# A Minibinder Against an Isochorismatase-Like Domain

The starting design was a helical minibinder of 65 residues, and modelling could not place it reliably on its target, an isochorismatase-like domain-containing protein from Bdellovibrionales. All structures and binding outcomes here were computed from modelled interfaces, not measured.

Target sequence: MNQGTALMIVDAQVNMFDPKRPVFEAEHLLERLKKLLSLARASGTQVVFVQNSGTAGEPDEPRTPGWLIHPELEIIVGDLIIQKTECNVYAENDLEKRLKQMGIKKLIIAGLQSEYCVVTNCEKSLEAGFEVILVSDAHSTYDSTTQKAPEIIASINAKLRDKVDLWRVDDVAI

Starting design: MSDAGLSEEEIRRTLRPAVADFSEEEQERLIEAGVDAVQSGWFTLEQAIAILRQLRRFAAEEAAQ

Here is the predicted structure of the unmutated complex.
Amino acid sequence: MNQGTALMIVDAQVNMFDPKRPVFEAEHLLERLKKLLSLARASGTQVVFVQNSGTAGEPDEPRTPGWLIHPELEIIVGDLIIQKTECNVYAENDLEKRLKQMGIKKLIIAGLQSEYCVVTNCEKSLEAGFEVILVSDAHSTYDSTTQKAPEIIASINAKLRDKVDLWRVDDVAI
Amino acid sequence: MSDAGLSEEEIRRTLRPAVADFSEEEQERLIEAGVDAVQSGWFTLEQAIAILRQLRRFAAEEAAQ
């Protein structure tokens, strides 16, 4: 079992994969997240799903279809599901303490959105004392008013390259 | 996407038991969303049922508190 590493999948919720308004390369992202999950299952790596809760009427309003973790990311007994209402996954719970009590030293981070919850939780996990691997091809976002999503994704990888280890999904060894 | 050819009526009949505990307005909204998701190929019928069953389970757990 891989006792010192956890896989954190951030906000991979149904609403982000809606074909009417998908994140950039949503189908490829989902395949890469599934591959990461499969690697974690085979190695006994702890999985943490992070689930954001929006307010009434938002696509991620609790207990609506869009709020659910994507069904292809099949959750099993032993996975941690951390619900949050702000980007910082550690703000509203005891996750940091729980992970440290499990002996976790390293986090592999993937998910959504690159410039919001993904970058924030890379930074907050470093502040909490974890080693961080960002899976550089397993996070995504939407176009902004000024940048296309691929440019945003590349800028987040560039911003973090001197703070975290950047691995592509195919190079992840666990 | 084997389920994209299913009729709206077939999909509605199959989804209806999974939403029976919701209000009539919510049932129609959830069934309509499920029909759209299945016919567009977003989810298989089995996946749509699983999503609705999960929502029903959360609603039941919340009511029991």

Each design was compared with the parent sequence, meaning the best one up to that point. Mutations always refer to the binder.

## The target's R63–P65 stretch and its surroundings

Consider L30N, in the binder's second helix, which improved predicted binding. The complex now had a defined arrangement, with N30 hydrogen-bonded to the backbone of the target's R63 and resting against its P65. An amide can pair with exposed backbone as leucine cannot, which may have fixed the binder's position. This design became the parent sequence.

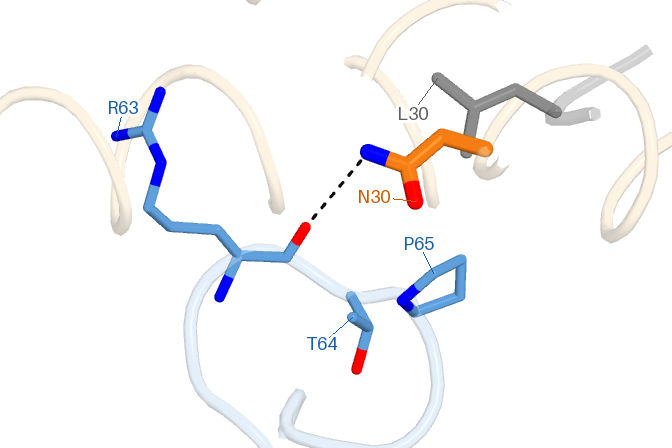
L30N beside the target's R63, T64 and P65, with the old side chain gray, the new one orange and target residues blue. Each close-up shows one of several predicted models, with close polar atoms joined by dashes; the text counts only contacts that most of the models share.

With F58I, in the third helix, modelled binding moved downward. The phenylalanine had reached the target's Q51, W67, L68 and I81, whereas the variant could not be placed with confidence. In this background, the smaller isoleucine apparently could not stand in for the ring.

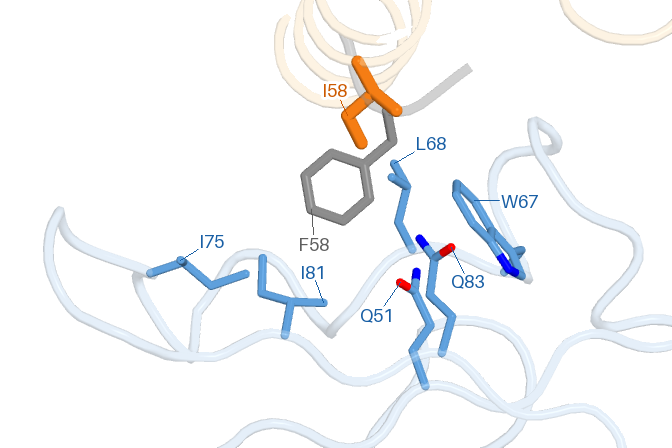
F58I near the target's Q51, W67, L68 and I81.

Between the parent sequence and L55M, the parent was by far the better predicted binder. L55, in the third helix, lay against the target's R63, T64, P65, W67 and L68. Methionine is hydrophobic too, but unbranched and more flexible, and the pose became uncertain. Leucine's shape seemed to matter here.

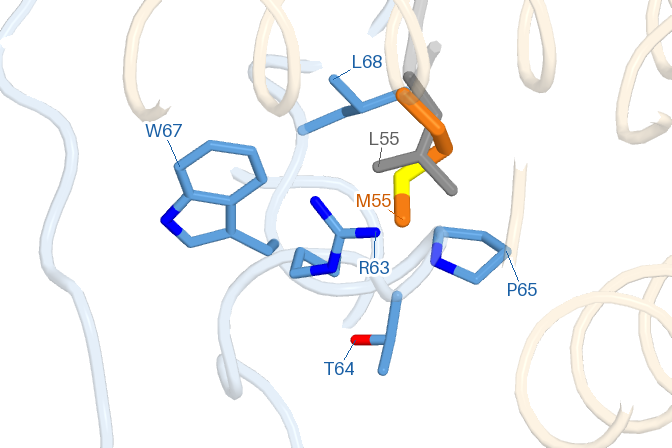
L55M laid onto the earlier pose, with the target's R63, T64, P65, W67 and L68.

R29T, in the second helix, greatly worsened predicted binding. The arginine had leaned on the target's T64, and no dependable pose remained without it. Threonine probably lacked the reach, and it also suits a helix less well.

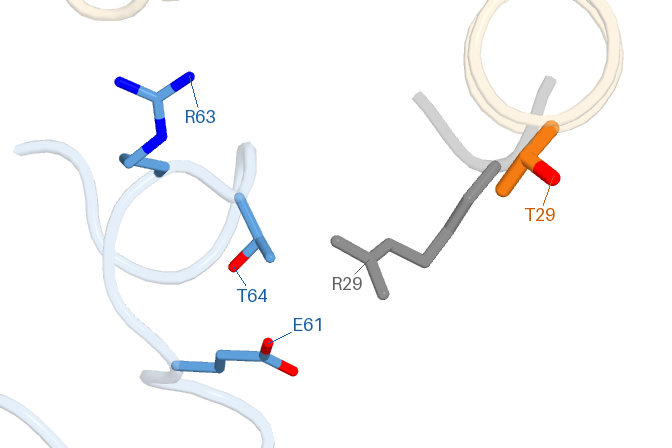
R29T near the target's E61, R63 and T64.

Computed binding fell steeply after F22L, in the loop before the second helix. F22 had rested against the target's R63, and the leucine variant found no settled placement. An aromatic face pairs well with arginine's flat, charged end, an interaction leucine cannot reproduce.

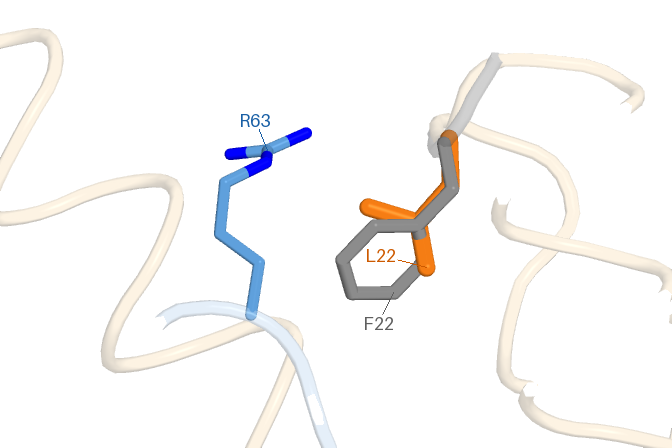
F22L laid onto the earlier pose, with the target's R63.

Against F43L, the model strongly preferred the parent sequence. F43, in the loop between the second and third helices, had touched the target's V14, and the variant's position was unresolved. That contact alone hardly explains so large a loss, though the ring may also have supported the binder's loop.

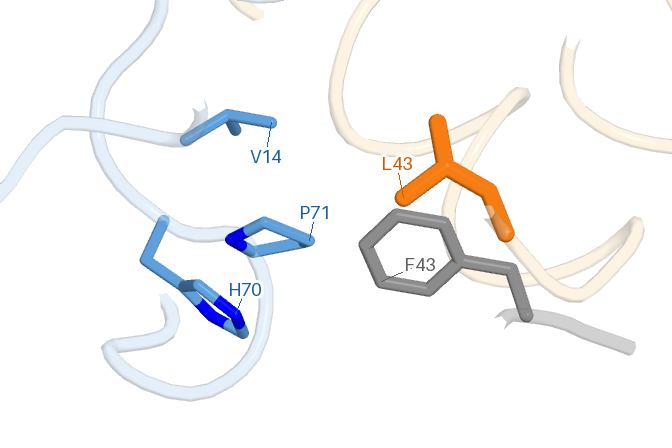
F43L near the target's V14, H70 and P71.

## The helices facing the target's E61 and R63

Consider next A59V, in the third helix, which greatly improved predicted binding. Both alanine and valine touched the target's R63, but contacts shifted elsewhere. The binder's R29 reached the target's E61, Q54 met P71, and E62 gained a hydrogen bond to Q83, while L55 lost touch with L68. The extra bulk may have seated the helix better. A59V joined L30N in the parent sequence.

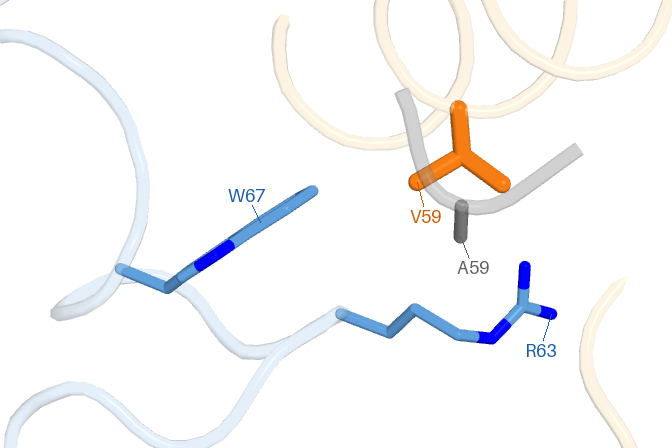
A59V beside the target's R63 and W67.

After F22M+E26D+Q54Y+L55I, modelled binding dropped sharply, and the pose was no longer trustworthy. In the parent, the binder's F22 touched the target's R63 and E26 formed a salt bridge with it. Q54 lay against the target's L68 and P71, and L55 against R63, T64, P65 and W67. With these supports changed together, no single mutation could be blamed.

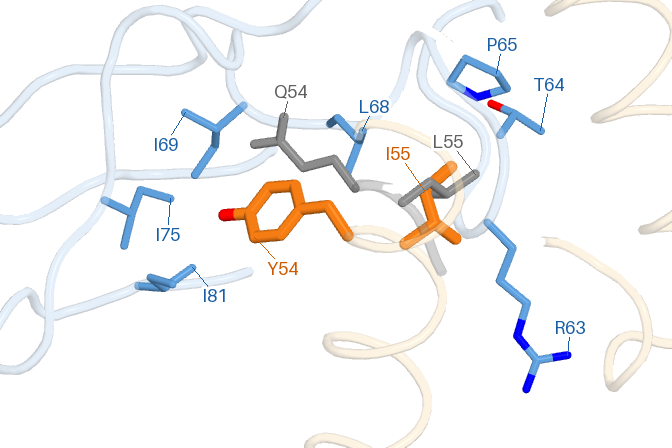
L55I and Q54Y near the target's R63, T64, P65, L68 and I69.

Of the parent sequence and R29A, the parent was expected to bind far better. By now R29 both touched the target's T64 and formed a salt bridge with its E61. Alanine could do neither, and the placement became doubtful. Together with the threonine result, this suggested a need for length and positive charge.

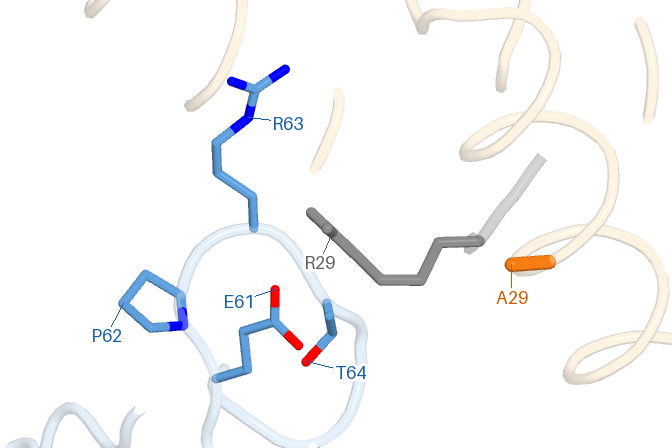
R29A near the target's E61, P62, R63 and T64.

## The target's V14 and nearby prolines

A37F, in the second helix, improved predicted binding. Alanine had made no consistent contact, but phenylalanine reached the target's P65, and the binder's D36 gained a salt bridge to the target's K20. Proline rings sit well against aromatic faces, which probably contributed. A37F was carried forward.

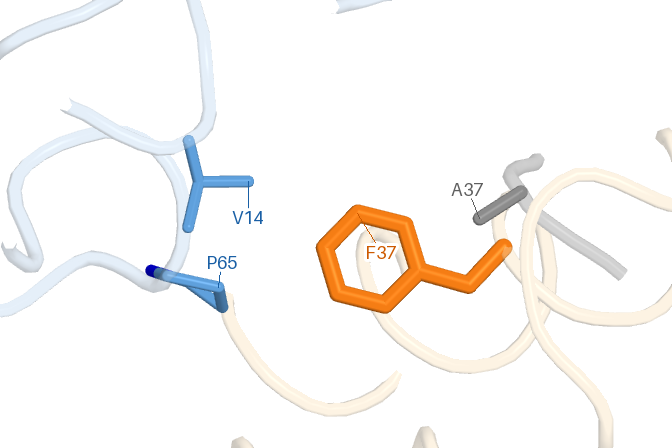
A37F beside the target's V14 and P65.

Per the model, W42F, in the loop after the second helix, moved binding far downward. Both rings touched the target's V14, F17, D18 and P19, so the local contacts did not explain it. Elsewhere the binder's F43 and I51 gained contacts, but F58 lost the target's Q51 and I81, and E62 lost its hydrogen bond to Q83. The smaller ring may have shifted this particular parent's seating.

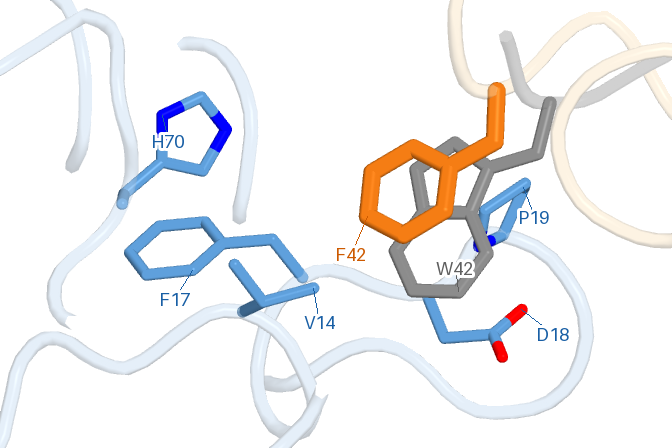
W42F against the target's V14, F17, D18 and P19.

Between the parent sequence and I51L, in the third helix, neither was clearly the better predicted binder. Isoleucine touched the target's P71, and leucine added V14, P65 and L68. Wider contact brought no evident benefit, so the parent stayed unchanged.

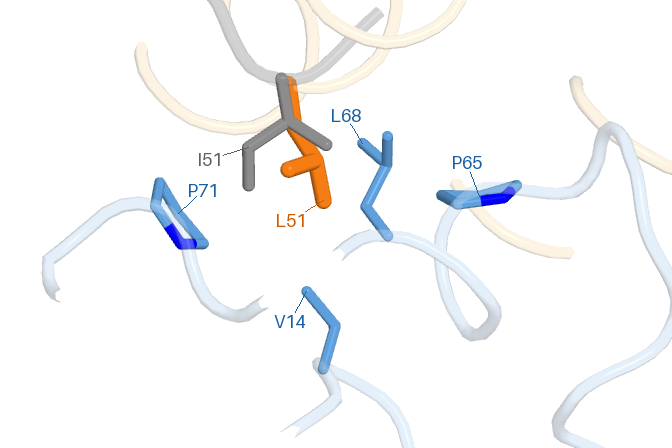
I51L among the target's V14, P65, L68 and P71.

## Side chains around the target's R63 and P65

Consider F22W+F37Y+L55W+V59E, which greatly worsened predicted binding and left the pose undetermined. The binder's F22 and V59 had flanked the target's R63, F37 had covered P65, and L55 had spanned R63 through L68. Crowding by the tryptophans or a poorly placed charge could have been responsible, but the effects could not be separated.

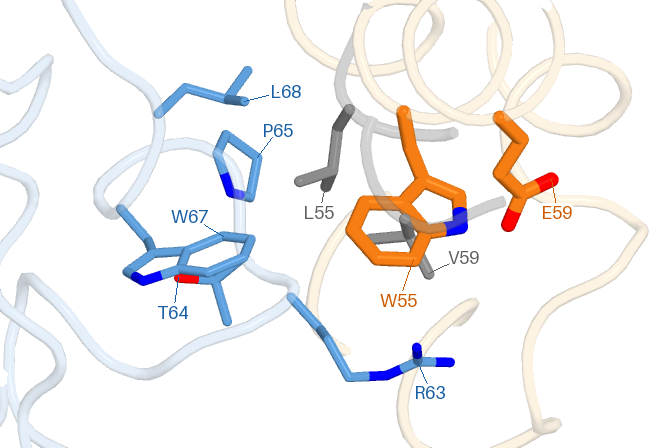
L55W and V59E laid onto the earlier pose, with the target's R63, T64, P65, W67 and L68.

E26D alone, in the second helix, sent computed binding steeply downward. Glutamate had formed a salt bridge with the target's R63, which aspartate, one carbon shorter, only grazed. Despite gains at the binder's F43 and I51, R29 lost the target's T64 and E62 lost Q83. The right charge apparently helped only with enough reach.

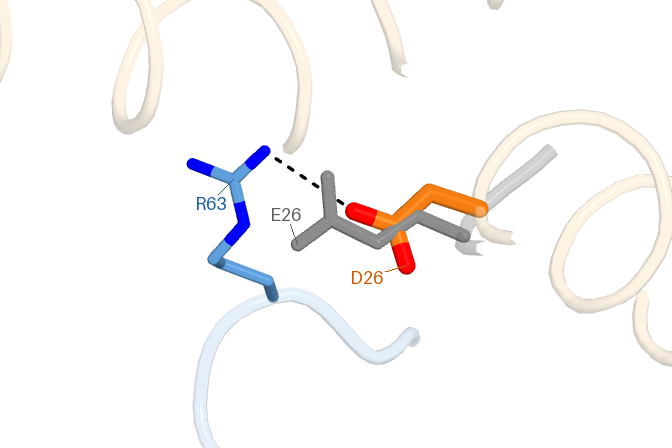
E26D beside the target's R63.

Compared with F22I, the parent sequence was much the stronger predicted binder. Isoleucine kept no steady contact where phenylalanine had met the target's R63. The binder's F43 and I51 gained contacts, but N30 lost its backbone hydrogen bond, and R29 and L55 lost the target's T64 and W67, respectively. As with leucine, an aliphatic group seemed a poor substitute for the ring.

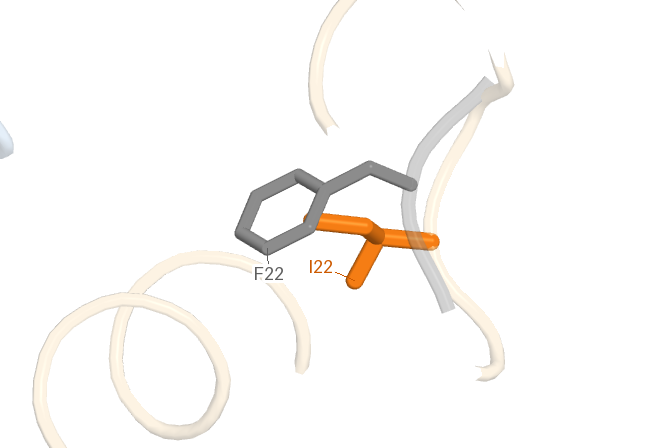
F22I with the old binder laid onto the new pose and no target residue near enough to draw.

F37M worsened predicted binding. Methionine still touched the target's P65, so the difference presumably lay in the quality of that contact, with a flexible chain covering proline less well than a flat ring.

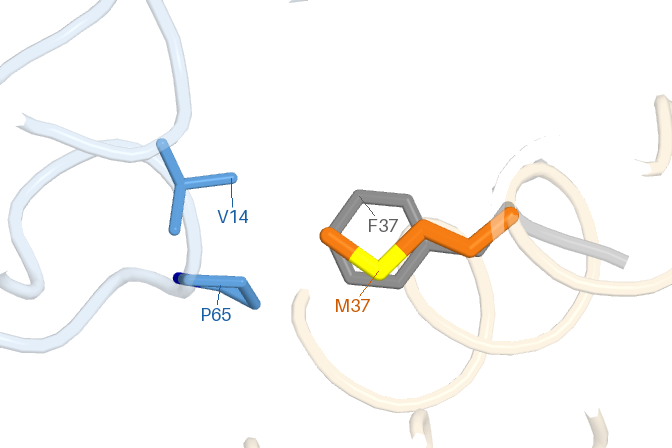
F37M beside the target's V14 and P65.

Modelled binding fell a long way with L55S, and the binder lost its defined placement. Small, polar serine was unlikely to cover the target's R63, T64, P65, W67 and L68 as leucine had. Given the methionine result, both hydrophobic bulk and shape appeared necessary.

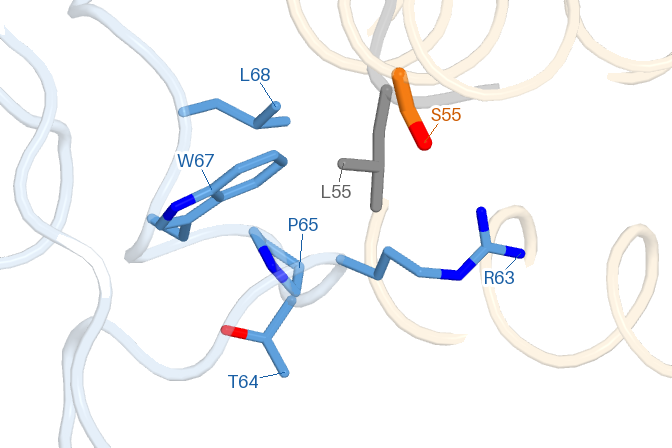
L55S near the target's R63, T64, P65, W67 and L68.

Of the parent sequence and L52A, in the third helix, the model favored the parent by a wide margin. Leucine had only brushed the target's P65, and alanine made no lasting contact. Although the binder's F43 gained contacts, R29 lost the target's E61 and T64, and N30 lost its hydrogen bond to R63. L52 may have mainly braced the binder's helices, holding other residues in position.

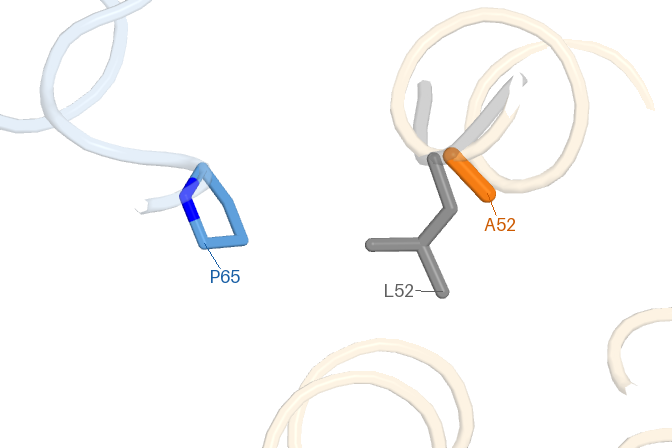
L52A near the target's P65.

## The binder's loop and third helix

Consider W42F+I51L+R56A+F58I, which improved predicted binding and became the parent sequence. F42 retained tryptophan's contacts with the target's V14, F17, D18 and P19. L51 touched the target's P65 and L68 as well as P71, while I58 kept only W67 of phenylalanine's former partners. Position 56, in the third helix, had no steady target contact either way. Elsewhere the binder's F37 and F43 reached the target's V14, F43 also met P71, and Q54 lost L68.

Individually, W42F and F58I had been unfavorable and I51L roughly neutral, while R56A was never tried alone. The combination may have allowed a different fit, but no one mutation could take the credit.

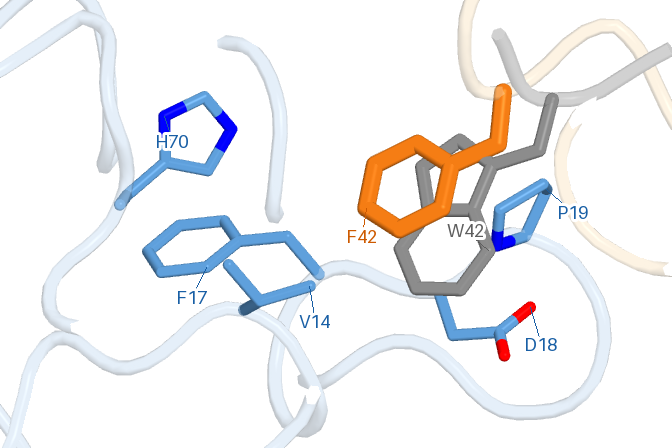
W42F, from the combined design, against the target's V14, F17, D18 and P19.

## The whole interface

That design was the best overall, with a confidently modelled interface and far better predicted binding than the start. It carried L30N, A37F, W42F, I51L, R56A, F58I and A59V.

Final design: MSDAGLSEEEIRRTLRPAVADFSEEEQERNIEAGVDFVQSGFFTLEQAIALLRQLARIVAEEAAQ

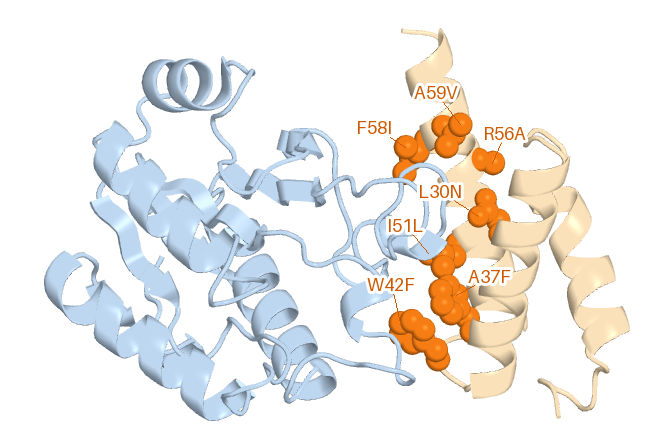
The final complex, with the target pale blue, the binder pale orange and side chains that differ from the start as orange spheres.

The predictions favored a binder that surrounded the target's R63, with phenylalanine at binder position 22, glutamate at 26, valine at 59, and asparagine at 30 to hydrogen-bond to the backbone. Arginine at 29 served the target's E61 and T64. Around the target's P65, they favored leucine at 55, phenylalanine at 37 and a supporting leucine at 52. Aromatic rings at 42 and 43 covered the target's V14 region, with L51 nearby. At the edges, the binder's D36 and E62 paired with the target's K20 and Q83.

The predictions disfavored shortening the charged side chains at 26 and 29, replacing the rings at 22, 37 or 43 with nonaromatic groups, trimming L52, or altering L55. Smaller side chains at 42 and 58 were favored only together with the mutations at 51 and 56, so those positions are best judged as a group.